The binder covered a largely helical surface of the CHP02436-containing protein from Gemmatirosa kalamazoonensis, where small hydrophobic side chains lay among polar and charged ones.

The target sequence: MAEGDSFRDLRVWQEAQMLARDVNRVVRAFPPTHADLADQMRRAARSVHANIAEGNGKSSRRDYVRLLYDSRASLQEVESDVEALRDTDLATAADVAQMHTRARHVGVLLNALIRSLKPPPNS

The starting design, an 88-residue minibinder: GLTYRQYIRLLRRIYRIVRKAAKNRPLTDDQIRQIVYSYLRANGYQLAAPEVDIMVEKLQMLLDIAEAAADDGDYDDEDDFFDYLDRR

On the target, the surface ran from E83 and the loop residue R86, across A93, A94, V96 and A97, to a more polar stretch including Q98, H100, T101, R102, R104, H105 and R115. All structures and changes in binding described here were predicted, not measured. Each variant was made from the best design so far, called the template.

## Variant 1: E57D

E57D, in the binder's third helix, yielded a design predicted to grip the target less firmly than the starting one. Aspartate kept the negative charge on a side chain one carbon shorter. Neither design could be placed reliably on the target, so no contact explained the loss, and E57 was kept.

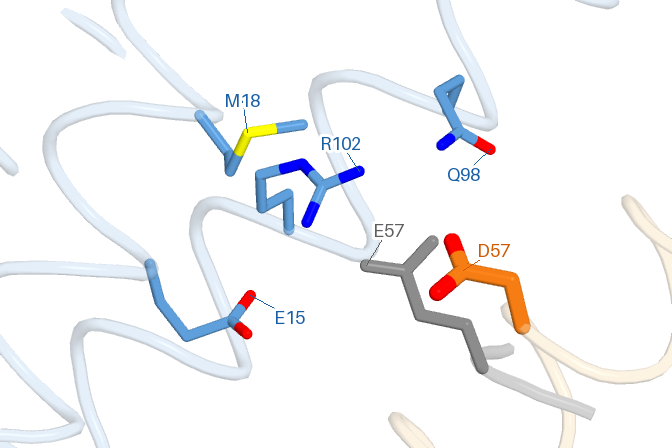
E57D, with the old side chain in gray, the new one in orange, and target residues E15, M18, Q98 and R102 in blue. Each close-up shows one of several predicted models, with close polar atoms joined by dashes; the text goes by what most predictions agree on, which may be fewer bonds.

## Variant 2: Y4L

When the binder carried Y4L in its first helix, its predicted affinity fell. Leucine remained hydrophobic but lacked the ring and hydroxyl of tyrosine. The binding mode was uncertain both before and after, leaving the cause open. The starting design remained the template.

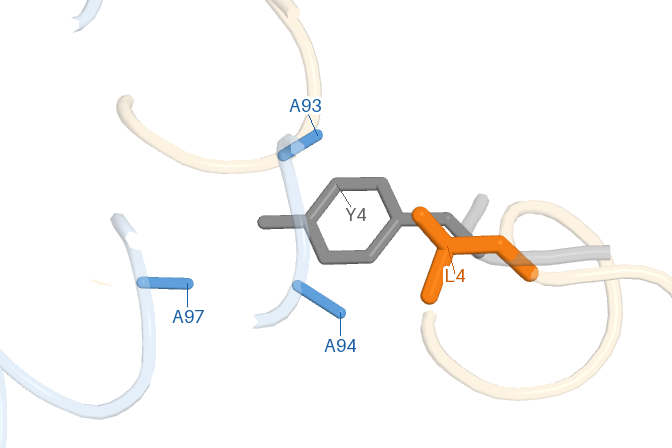
Y4L, shown with target residues A93, A94 and A97.

## Variant 3: K58Q

The modelled interaction with the target benefited greatly from K58Q, in the third helix. Where the lysine design had no dependable placement, Q58 packed against target A97 and Q98 and formed a hydrogen bond to the backbone of A97. A neutral amide is easier to bury than a charged amine, which may explain why it suited a site so close to the target's helix. This variant became the template.

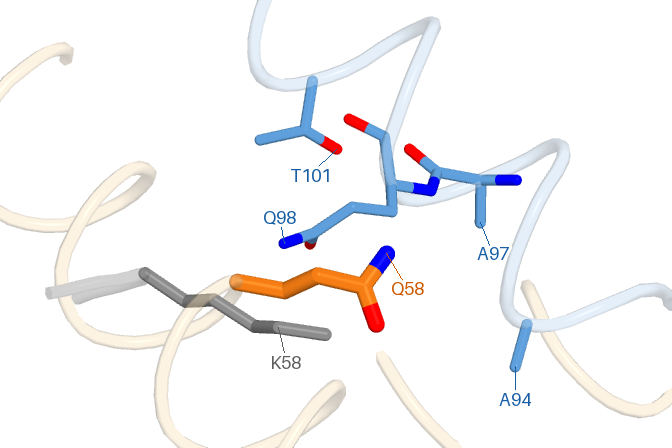
K58Q, shown with target residues A94, A97, Q98 and T101.

## Variant 4: E57I

E57I, next door in the third helix, was expected to lower affinity sharply. The glutamate had made a hydrogen bond to target Q98 and a salt bridge with R102, whereas isoleucine only grazed them. A branched hydrocarbon probably left this polar patch without a suitable partner. A new hydrogen bond from the backbone of binder L85 to target R86 did not compensate, and the substitution was dropped.

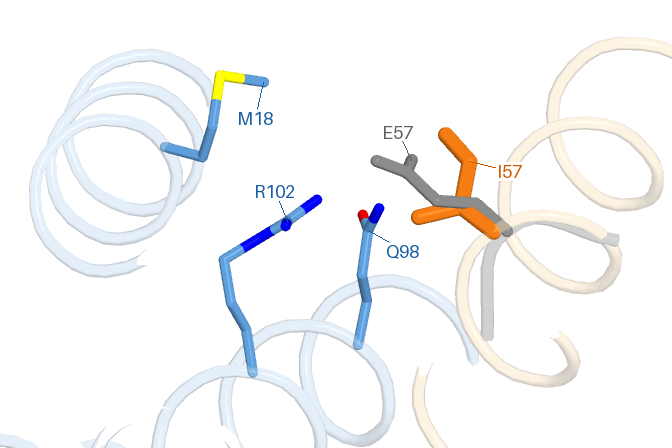
E57I, shown with target residues M18, Q98 and R102.

## Variant 5: L85D

With L85D, in the fourth helix, the binder was predicted to hold the target about as firmly as before. Leucine had rested on target H100, while aspartate found no lasting partner. Binder Y4 also left H100 and binder Y84 lost its hydrogen bond to target E83, although binder Q58 gained one to target T101. These changes may have offset each other. The template kept L85.

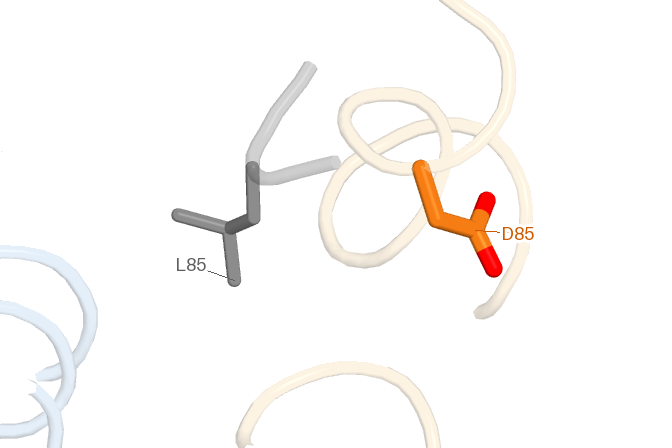
L85D, with the old binder superimposed on the new pose and no target residue near enough to be drawn.

## Variant 6: Y4K

The Y4K variant's computed grip was far looser than the template's. From the first helix, Y4 had packed against target R86, A93, V96, A97 and H100, its backbone hydrogen-bonded to D87. With lysine, the binder could no longer be positioned with confidence. A positive charge plausibly suited neither the hydrophobic patch nor nearby R86, and the earlier loss with leucine suggested that hydrophobicity alone was insufficient. Y4 stayed.

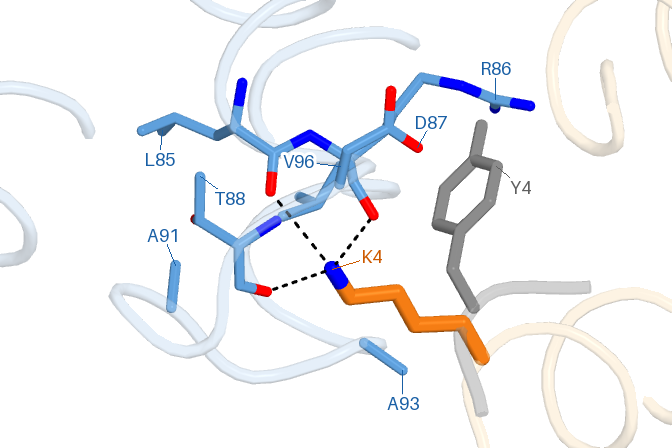
Y4K, shown with target residues including R86, D87, A93 and V96.

## Variant 7: Y7L

Y7L, also in the first helix, yielded a binder predicted to grip much less firmly. Tyrosine had covered target A93, A94 and A97, but leucine no longer reached A97. Nearby, binder Y4 lost its backbone bond to target D87, and binder I54 came away from target A94. Alanines make a shallow surface, which a broad ring probably covered better than a shorter, branched side chain. The template was unchanged.

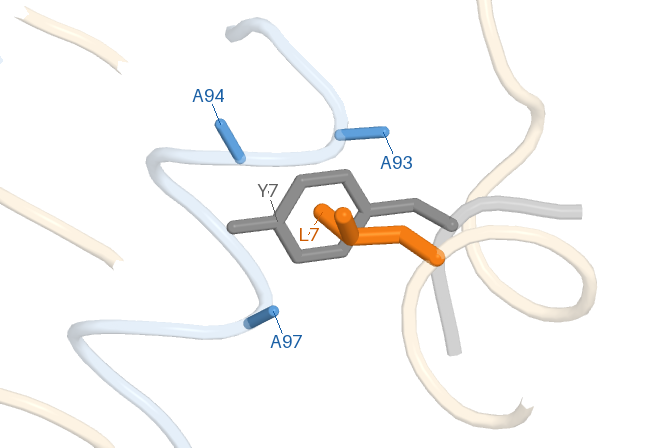
Y7L, shown with target residues A93, A94 and A97.

## Variant 8: I54A

When the binder carried I54A in its third helix, its predicted affinity rose. Isoleucine had packed against target A94 and Q98, while alanine merely brushed Q98. Binder Q58 exchanged its hydrogen bond to the backbone of target A97 for one to Q98, and binder Y4 lost contact with A97. Removing bulk may have let Q58, a helical turn away, settle more favorably. I54A joined K58Q in the template.

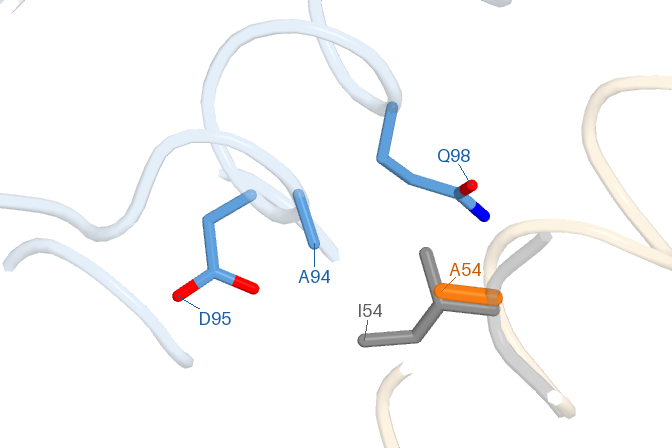
I54A, shown with target residues A94, D95 and Q98.

## Variant 9: D77S and D86E

The computed interaction benefited from D77S and D86E, made together in the fourth helix. Neither position touched the target consistently before or after, so the contacts did not explain the gain. An effect within the binder was possible, since serine removed a charge from a very acidic stretch and glutamate favors helices more than aspartate does. Neither substitution was tested alone, and both were carried forward.

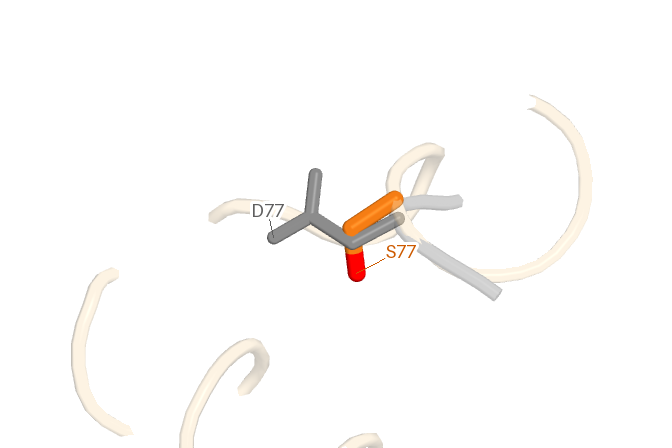
D77S, with no target residue close enough to be drawn.

## Variant 10: M61L and L85F

M61L in the third helix, together with L85F in the fourth, was expected to lower affinity greatly. L61 kept the methionine's packing against target T101 and R102 and added H105, while F85 lay on target H100 as leucine had. Elsewhere, binder Y84 came off H100, and binder Y4 traded its hydrogen bond to target R86 for one to H100 and gained contact with A97. The altered shapes may have shifted the binder's seating, though neither substitution could be singled out. Both were discarded.

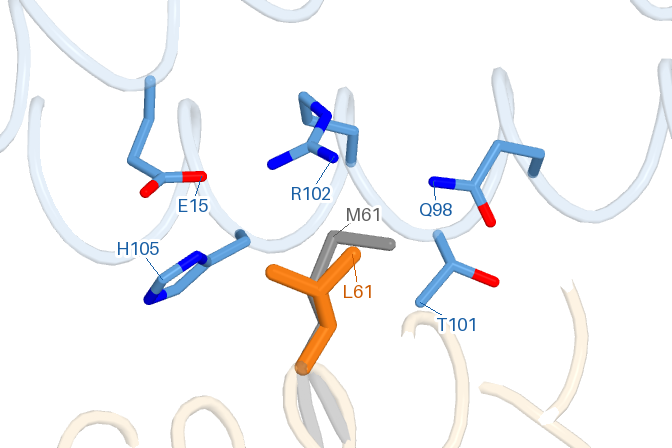
M61L, shown with target residues E15, Q98, T101, R102 and H105.

## Variant 11: I65M and Y84W

With I65M in the third helix and Y84W in the fourth, the modelled binder held the target less firmly. I65 had packed against target R104 and H105, but methionine kept only H105. Y84 had lain against target E83 and H100 and hydrogen-bonded to E83, whereas tryptophan just skimmed H100 and R104. Either loss could have mattered. New packing of binder E51 on target A94 did not make up the difference, and the template stood.

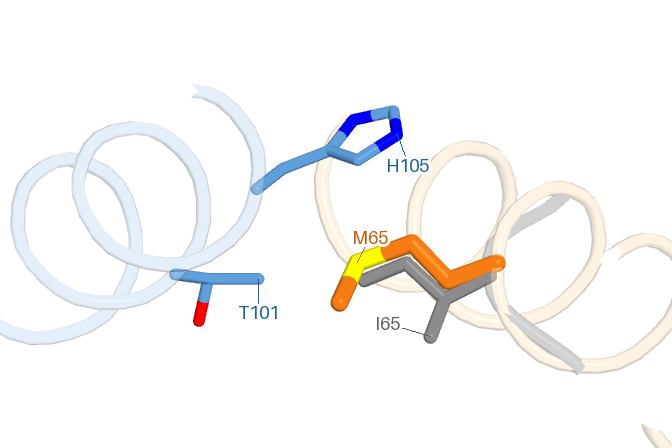
I65M, shown with target residues T101 and H105, the old binder superimposed on the new pose.

## Variant 12: Y84W

With Y84W alone, the predicted grip was looser than the template's. Tryptophan still packed against target H100 but lost both the packing and the hydrogen bond with E83. The tyrosine hydroxyl was presumably better placed than the indole nitrogen to donate to that carboxylate. Y84W was thus unfavorable by itself and was not kept, while the separate effect of I65M remained unknown.

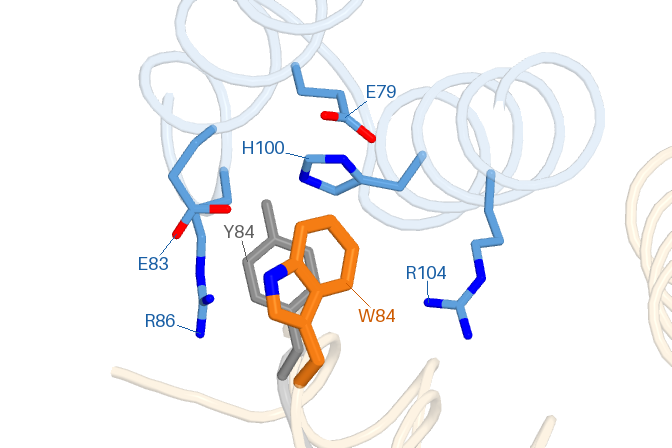
Y84W, shown with target residues E79, E83, R86, H100 and R104.

## Variant 13: Q58Y

Q58Y, in the third helix, yielded a binder computed to grip far less firmly. In this template, glutamine packed against target A97 and Q98 and hydrogen-bonded to Q98 and the backbone of A94. Tyrosine instead bonded to T101 and the backbone of A97, and leaned on T101. Meanwhile, binder Y7 lost target A93 and A97 to binder Y4, which gave up its hydrogen bond to target R86. The ring was probably too bulky to fit without displacing the first helix. Q58 was retained.

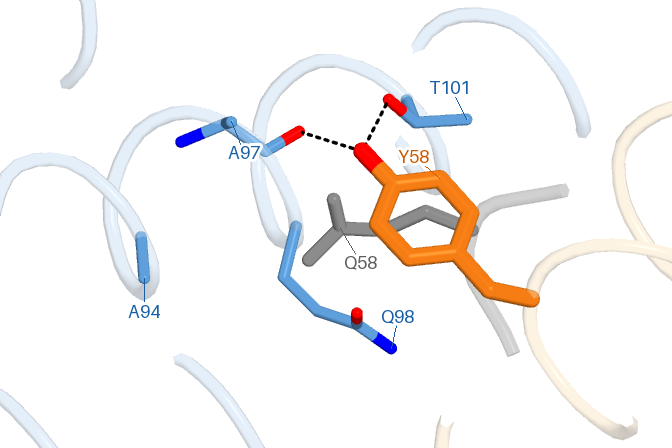
Q58Y, shown with target residues A94, A97, Q98 and T101.

## Variant 14: I8F

When the binder carried I8F in its first helix, its predicted affinity fell steeply. Phenylalanine packed against target A97, which isoleucine had scarcely reached. However, binder Y4 lost its hydrogen bond to target R86, engaging A93 and the backbone of A91 instead, and binder F81 came off target T101. The added bulk seemed to gain a local contact at the expense of the wider fit, and I8 stayed.

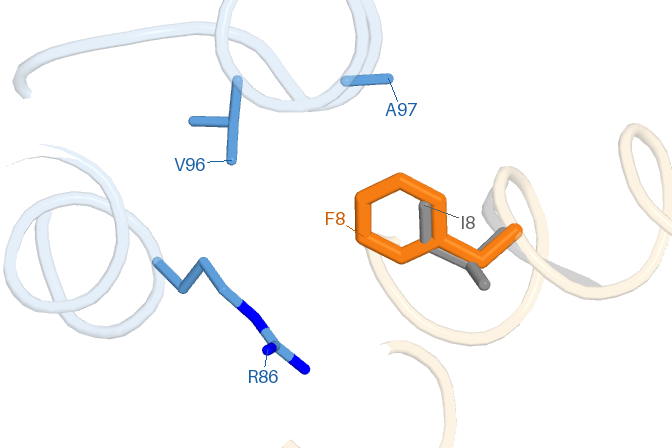
I8F, shown with target residues R86, V96 and A97.

## Variant 15: E57S

The modelled interaction was essentially unaffected by E57S, in the third helix. Serine kept the hydrogen bond to target Q98 but lost the salt bridge with R102. Set beside the large loss with isoleucine, this suggested that a polar partner for Q98 mattered more than the charge. Polarity was no guarantee, however, since aspartate had fared worse in the starting design. The template kept E57.

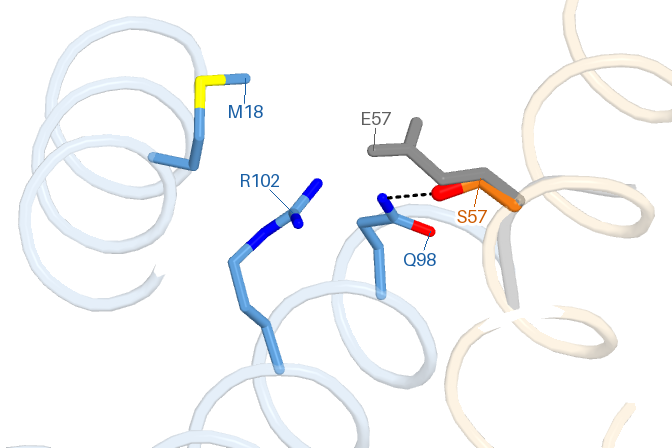
E57S, shown with target residues M18, Q98 and R102.

## Variant 16: R88K

R88K, in the loop at the binder's C-terminus, was expected to leave affinity roughly intact. The backbone of R88 had hydrogen-bonded to target R86, whereas lysine made no persistent contact. Chain ends are often mobile, so that bond may have been worth little. The substitution was not adopted.

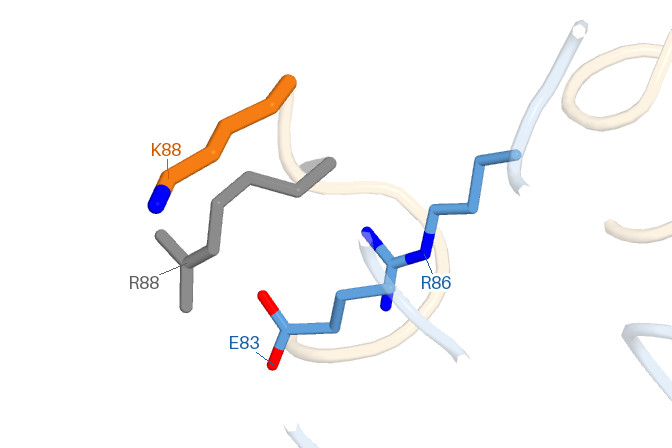
R88K, shown with target residues E83 and R86.

## What the predictions favored

The best design carried I54A, K58Q, D77S and D86E. It was predicted to bind far better than the starting design, through a confidently modelled interface.

Its sequence: GLTYRQYIRLLRRIYRIVRKAAKNRPLTDDQIRQIVYSYLRANGYQLAAPEVDAMVEQLQMLLDIAEAAADDGDYDSEDDFFDYLERR

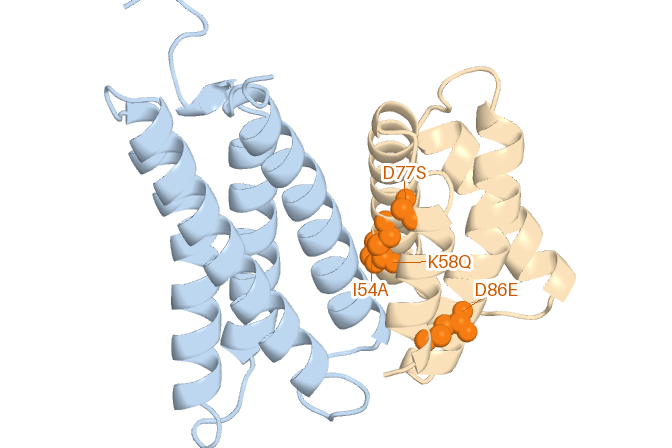
The whole final complex, with the target in pale blue, the binder in pale orange, and side chains that differ from the start as orange spheres.

In the binder's third helix, the predictions favored a neutral, medium-sized glutamine at 58 against target A94, A97 and Q98, a small alanine at 54, and glutamate or serine at 57 to bond with Q98. On the flanking helices they favored tyrosines: Y4 against target R86 and V96, Y7 across the alanine patch, and Y84 between target E83 and H100.

Binder M61, L62, I65 and F81 supplied hydrophobic packing across target T101, R102, R104 and H105, while binder D64 lay on H105 and binder D72 paired with target R115, although none of these was varied alone. Binder positions 85 and 88 tolerated aspartate and lysine respectively, and S77 with E86 helped without steady contact with the target.

The predictions argued against replacing the interface tyrosines, placing lysine at 58 or a hydrophobic side chain at 57, and crowding the alanine patch with aromatic rings at 8 or 58. On this surface, they favored side chains that preserved their neighbors' fit over those that simply added contacts.